The target is a stress-response A/B barrel domain-containing protein from Porphyromonas.

Target sequence: MIRHIVLFGFESYPSGQSKEQFLKEAKAAFEELPQHIDCLKSLKVSFNINPNESYDLMLEGVLSSADEIEIYAKHPEHVARVKQYIKPFVSKRACVDIEE

Starting nanobody, numbered sequentially along the chain: DVQLVESGGGLVQPGGSLRLSCAASGFTTNRYTLGWFRQAPGKEREFIGAIGWASGDTYYAISERGRFTISRDNSKNTLYLQMNSLRPEDTAVYYCAAYDVDVPEFPYEPDFDYWGQGTLVTVSS

A model of the two together, with the target as the first chain:
Amino acid sequence: MIRHIVLFGFESYPSGQSKEQFLKEAKAAFEELPQHIDCLKSLKVSFNINPNESYDLMLEGVLSSADEIEIYAKHPEHVARVKQYIKPFVSKRACVDIEE
Amino acid sequence: DVQLVESGGGLVQPGGSLRLSCAASGFTTNRYTLGWFRQAPGKEREFIGAIGWASGDTYYAISERGRFTISRDNSKNTLYLQMNSLRPEDTAVYYCAAYDVDVPEFPYEPDFDYWGQGTLVTVSS
Repeated sequence: MIRHIVLFGFESYPSGQSKEQFLKEAKAAFEELPQHIDCLKSLKVSFNINPNESYDLMLEGVLSSADEIEIYAKHPEHVARVKQYIKPFVSKRACVDIEE
Repeated sequence: DVQLVESGGGLVQPGGSLRLSCAASGFTTNRYTLGWFRQAPGKEREFIGAIGWASGDTYYAISERGRFTISRDNSKNTLYLQMNSLRPEDTAVYYCAAYDVDVPEFPYEPDFDYWGQGTLVTVSS
């Protein structure tokens, strides 16, 4: 099993929304993905609680094999959510893929 | 309108070097990423690396570490790919591509919104 871990930091968010509202909407949108993406076993989104750290979201996806990382990343349902919630607002990204 | 134009492709012997250029125009801010892909015959496009235009931060596919270097010249709005120690398997059409955020760590083909026409590199003795 592969755990795909992504951190996002944001310096902006949609006009008329608080950061908290934005992050909760992103969480809900991404946590739907296992319903739409066969290779994605589960996905959990967590929020940073430490004001001295600069990443805001952690996404943890579970996949069966490393070959599925690219399938997941290119999936239209994933791409659409990245374009709506991440790319317009993101200032930094980090990723680690681990075997478990 | 964003336009990306690659140049510098051609025939090169194994072990040789080549520098590709991508002239970029039409961006309204400097908050974008430019990158390189390649596509060998019968294969999918493969990410090589990218650079955030404002930040200068680079991000490379792990497989390309050591042989290929991405750089930019802001005064000419030009992205470069320096390719060294070329091998026959490097034969491909090389594409410049871009998207509208200065964070180069989005390496997959659907992440890129703008594409050049490509320049052919042939590595053969």

All structures and effects described here are computed rather than measured, so real binding may differ.

Round 1 makes V101T in the binder's CDR3 loop, where valine only grazes the target's K87 and V90. The substitution is predicted to improve binding. Threonine rests against K87 and hydrogen-bonds to its backbone, while the binder's R31 gains a hydrogen bond to the backbone of V90. Threonine has nearly the shape of valine, so it probably adds a polar anchor without crowding the loop. This design becomes the parent for further substitutions.

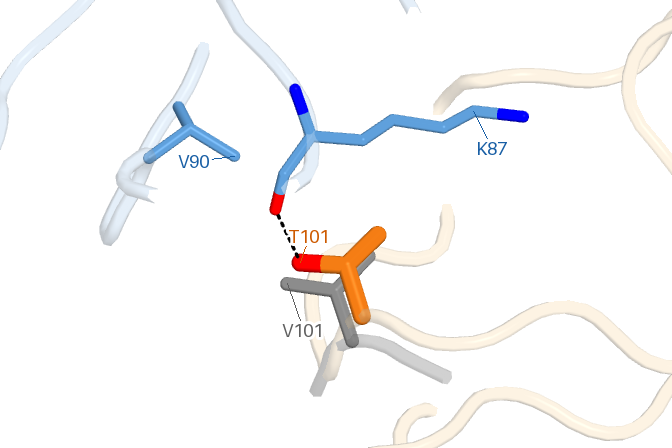
V101T near target K87 and V90, with the old side chain gray, the new one orange and target residues blue. Each close-up shows one of several predicted models, with close polar atoms joined by dashes; the description keeps to bonds found in a majority of the models.

Round 2 tries E105A in CDR3. The glutamate lies against target R93 and forms a backbone hydrogen bond with it. The change is predicted to be harmful, and the parent stands. Alanine keeps both contacts, although the binder's R31 loses its bond to target V90. The negative charge may suit the nearby arginine, but the local contacts do not explain the result.

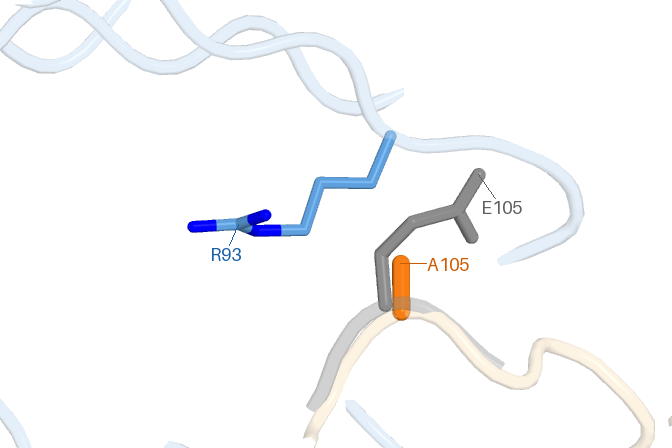
E105A beside target R93.

Round 3 makes T101F, replacing the threonine that bonds to the backbone of target K87. Binding is predicted to weaken greatly, and no reliable bound arrangement emerges. Phenylalanine lacks the hydroxyl, and its ring may be too large for a position that accommodates valine and threonine.

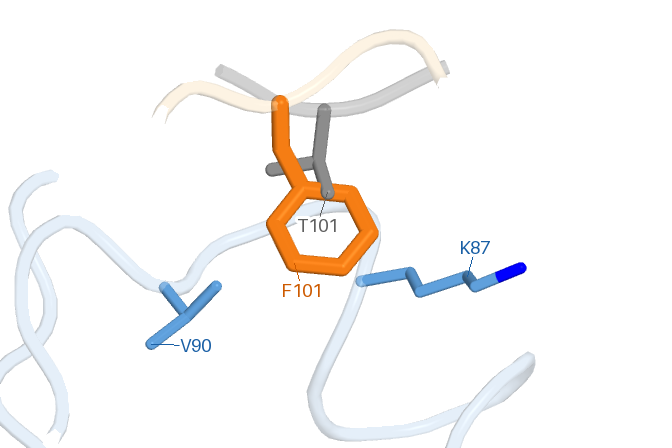
T101F with target K87 and V90.

Round 4 introduces V103L at a CDR3 valine that nestles against target V90 and S91. This is expected to reduce affinity sharply, and the binder's placement becomes uncertain. Leucine is also hydrophobic, but it is longer and branches farther from the backbone, which suggests that shape matters here.

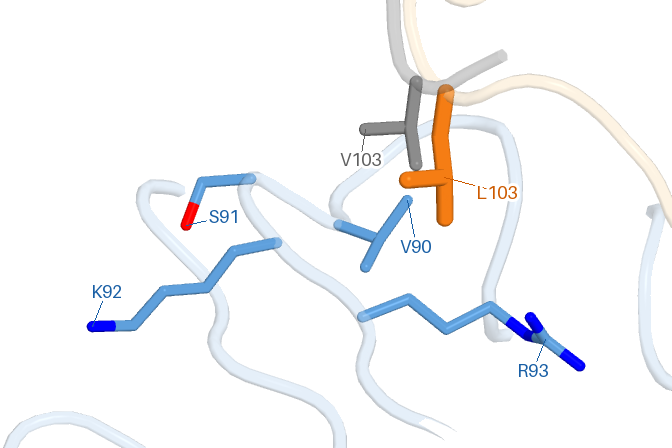
V103L alongside target V90, S91, K92 and R93.

Round 5 tests D113F in CDR3, where aspartate forms a salt bridge with target K83. The substitution is predicted to impair binding severely. Phenylalanine still touches the lysine, but nonpolar contact appears to be a poor replacement for a pair of opposite charges.

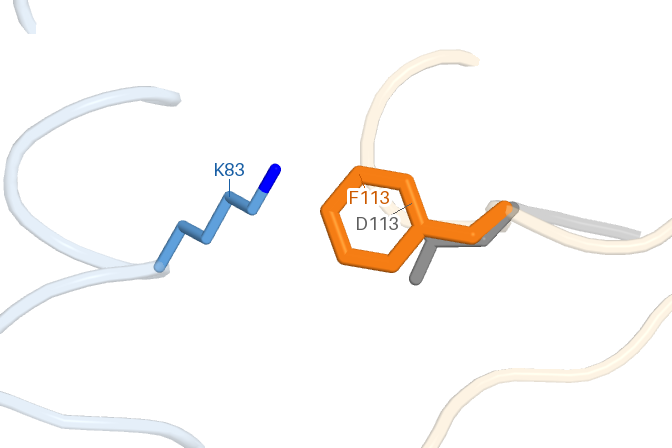
D113F next to target K83.

Round 6 makes Y108R. This CDR3 tyrosine lies against E70, A73 and K74 on a target helix. Arginine is predicted to be very harmful, and its contacts cannot be assigned with confidence. A flexible, positive side chain may cover the helix less well than a flat ring, and K74 could repel it even with E70 nearby.

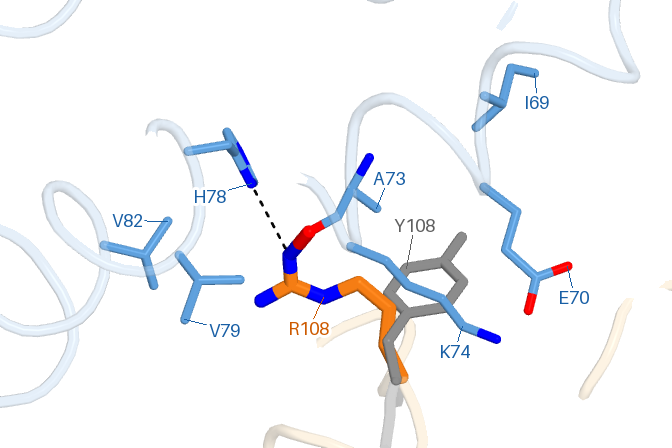
Y108R among target residues including E70, A73 and K74.

Round 7 returns to the valine touching target V90 and S91, with V103Y. Affinity is expected to fall steeply. The modelled complex is too uncertain to show new contacts, but a bulky ring plausibly cannot fit where valine meets the target's surface.

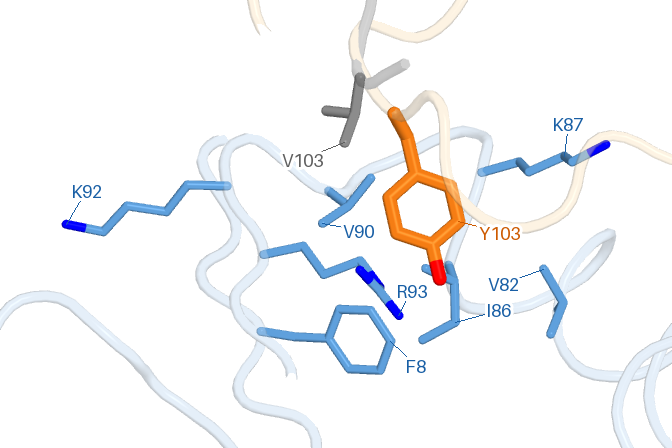
V103Y with target residues including F8, V90, K92 and R93.

In round 8, D113T replaces the aspartate paired with target K83. This is predicted to weaken binding markedly. Threonine makes no lasting contact with the target. Elsewhere, binder E109 now touches target V82, but binder V103 loses contact with target S91 and binder D111 loses its backbone hydrogen bond to target K87. The salt bridge may therefore help hold the wider loop in place.

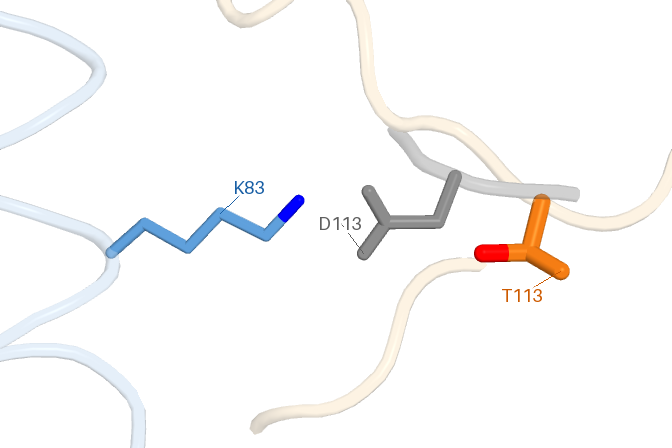
D113T beside target K83.

Round 9 tries Y99D at a CDR3 tyrosine that leans on target K87. The change is predicted to be highly harmful, leaving no dependable model of the complex. Although aspartate could in principle attract lysine, it may be too short to reach, and it gives up the ring's broad contact surface.

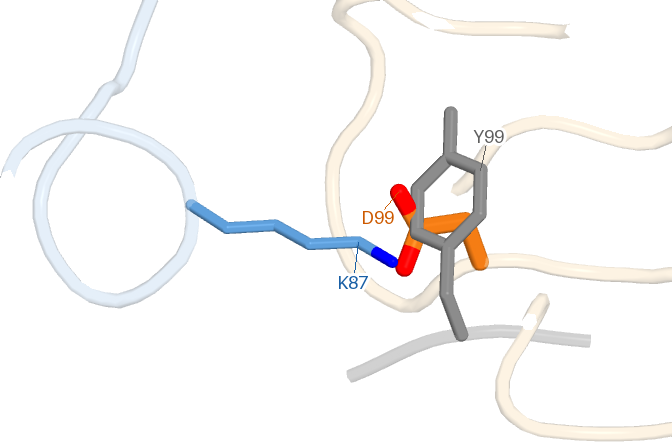
Y99D near target K87.

Round 10 makes V103N, again at the contact with target V90 and S91. Binding is predicted to be badly impaired, and the binder has no well-defined placement. Asparagine brings a polar amide to a partly nonpolar contact. Like leucine and tyrosine, it also extends farther than valine and lacks its branch at the beta carbon, so poor fit could explain all three results.

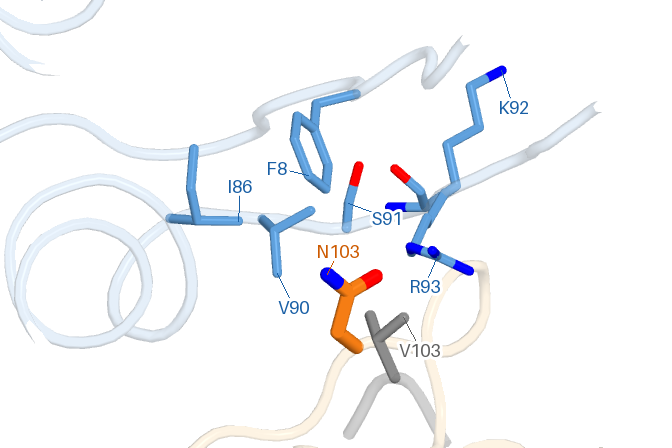
V103N laid onto the parent's pose, near target residues including V90 and S91.

Round 11 puts Y108N at the tyrosine covering target E70, A73 and K74. It is expected to reduce affinity greatly. Asparagine touches only K74, probably because it is too small to span the same stretch of helix.

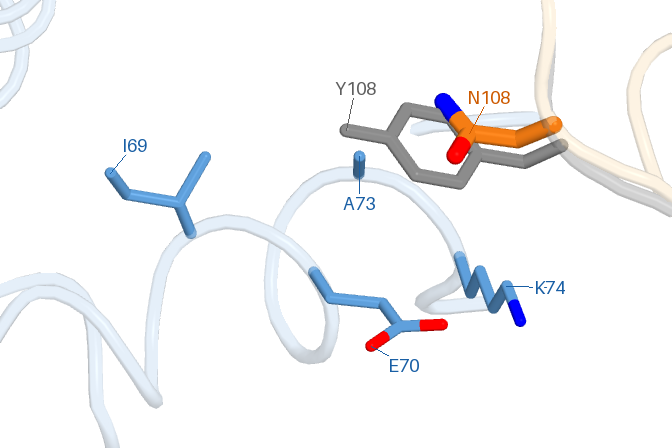
Y108N with target I69, E70, A73 and K74.

Round 12 moves to CDR1 with R31D. In the parent, this arginine hydrogen-bonds to the target backbone at K87 and V90. The substitution is predicted to weaken binding severely, and the bound geometry is unresolved. Aspartate is much shorter and cannot donate hydrogen bonds to backbone carbonyls, so these links are probably lost.

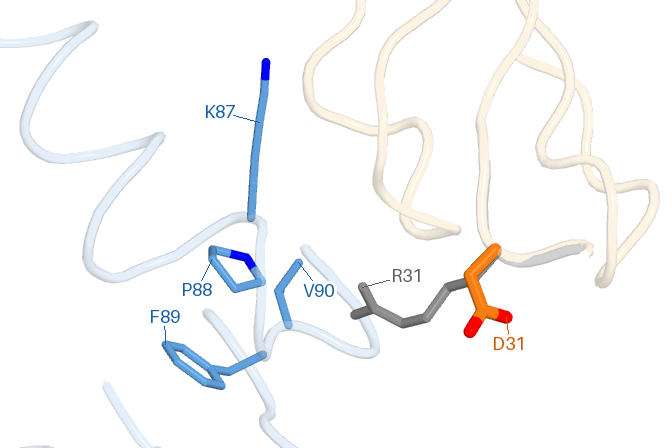
R31D superimposed on the parent's pose, with target K87, P88, F89 and V90.

Round 13 tests Y108A at the ring that meets target E70, A73 and K74. Alanine is predicted to be very harmful, and it retains only the K74 contact. The binder's R31 gains a salt bridge to target E11, and its P110 gains a backbone hydrogen bond to target K83. However, binder R31 and E105 lose their hydrogen bonds to target V90 and R93, respectively, and binder V103 no longer touches target S91. Removing the ring seems to shift the whole interface.

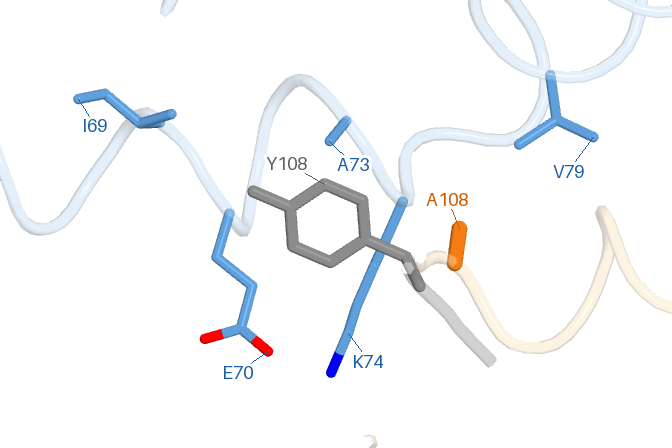
Y108A near target I69, E70, A73, K74 and V79.

Round 14 makes P110G in CDR3, where proline sits against target K74 and V79. A large drop in affinity is expected. Glycine forms a backbone hydrogen bond to target K83 but loses both earlier contacts. Proline restricts the backbone while glycine frees it, so a looser loop may add to the cost.

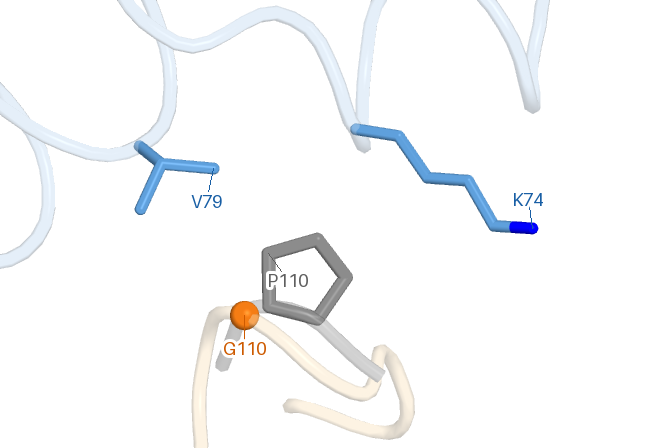
P110G with target K74 and V79.

Round 15 tries D113I at the salt bridge to target K83. This is predicted to impair binding greatly, with no trustworthy picture of the new contacts. Isoleucine, threonine and phenylalanine differ in size and polarity, but none is charged, which points to the carboxylate as the important feature.

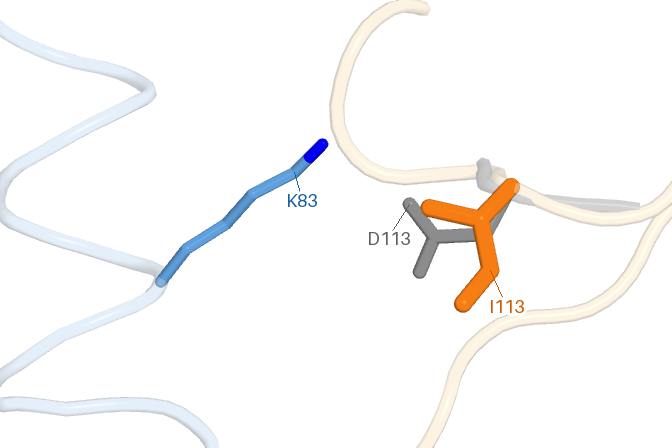
D113I laid onto the parent's pose, beside target K83.

Round 16 applies F106W to the parent, which still carries only V101T. This CDR3 phenylalanine is surrounded by target F8, V82, I86, K87, V90 and R93. The substitution is expected to enhance affinity, and the design becomes the new parent. Tryptophan touches the same residues, while binder D111 loses its salt bridge to target K87. The contacts alone do not explain the gain, but the larger ring may fill this mostly hydrophobic pocket more completely.

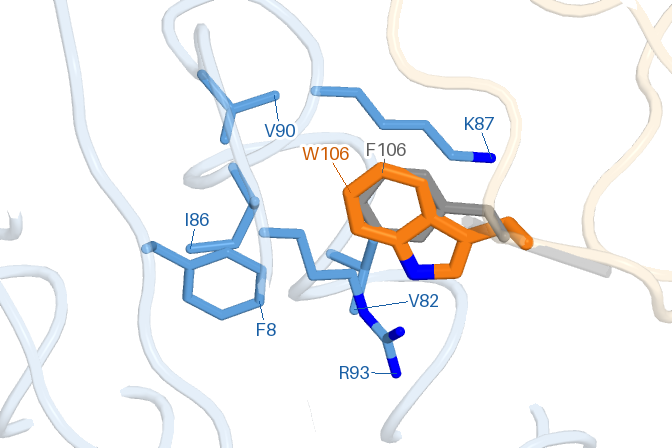
F106W amid target F8, V82, I86, K87, V90 and R93.

Round 17 adds Y108W to that parent, at the tyrosine resting on target E70, A73 and K74. Binding is predicted to weaken sharply, and the binder cannot be placed reliably. An aromatic ring alone seems insufficient. Together with the results for arginine, asparagine and alanine, this suggests that the site suits tyrosine's particular size and shape.

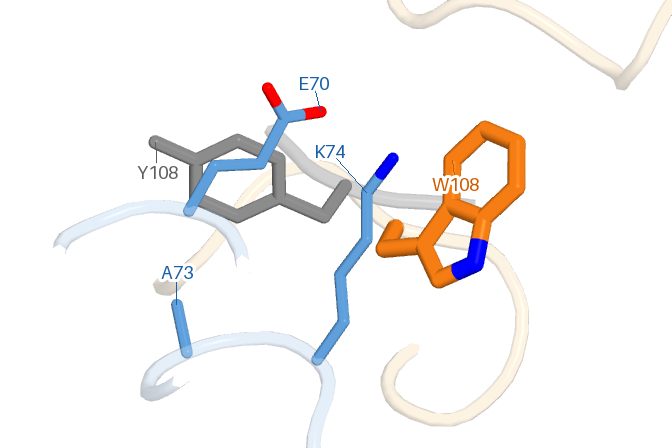
Y108W alongside target E70, A73 and K74.

The best design is V101T+F106W, a combination predicted to strengthen binding greatly over the starting nanobody.

Final sequence: DVQLVESGGGLVQPGGSLRLSCAASGFTTNRYTLGWFRQAPGKEREFIGAIGWASGDTYYAISERGRFTISRDNSKNTLYLQMNSLRPEDTAVYYCAAYDTDVPEWPYEPDFDYWGQGTLVTVSS

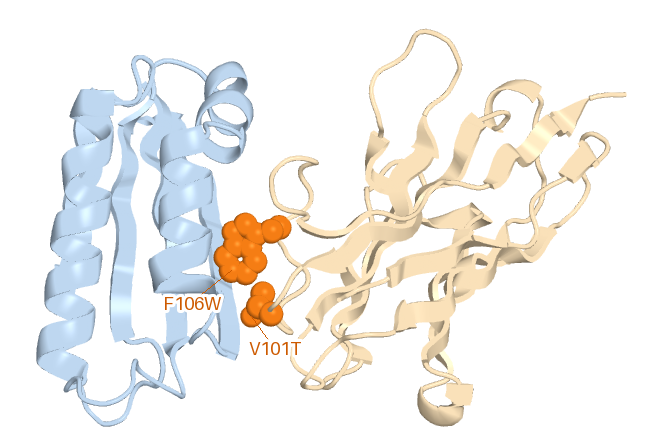
The final complex, with the target pale blue, the binder pale orange and the side chains of V101T+F106W as orange spheres.

For this target, the predictions favor an interface carried mainly by CDR3. Binder position 106 prefers a large aromatic side chain, tryptophan over phenylalanine, in the pocket around target F8, V82, I86 and V90. Exposed target backbone between K87 and V90 suits hydrogen-bonding partners, here the binder's small T101 and, from CDR1, its long R31. Around these, the binder does best with compact V103 against target V90 and S91, aromatic Y99 against target K87, Y108 and rigid P110 near target K74, and negatively charged D113 paired with target K83. Glutamate is also favored over alanine at binder position 105.

The predictions argue against extra bulk at binder positions 101 and 103, replacing Y108, putting glycine at 110 or removing the charge at 113. Although the target site is rich in lysine, they also disfavor aspartate in place of the binder's R31 or Y99, where reach, hydrogen bonding and shape appear to matter more than an opposite charge.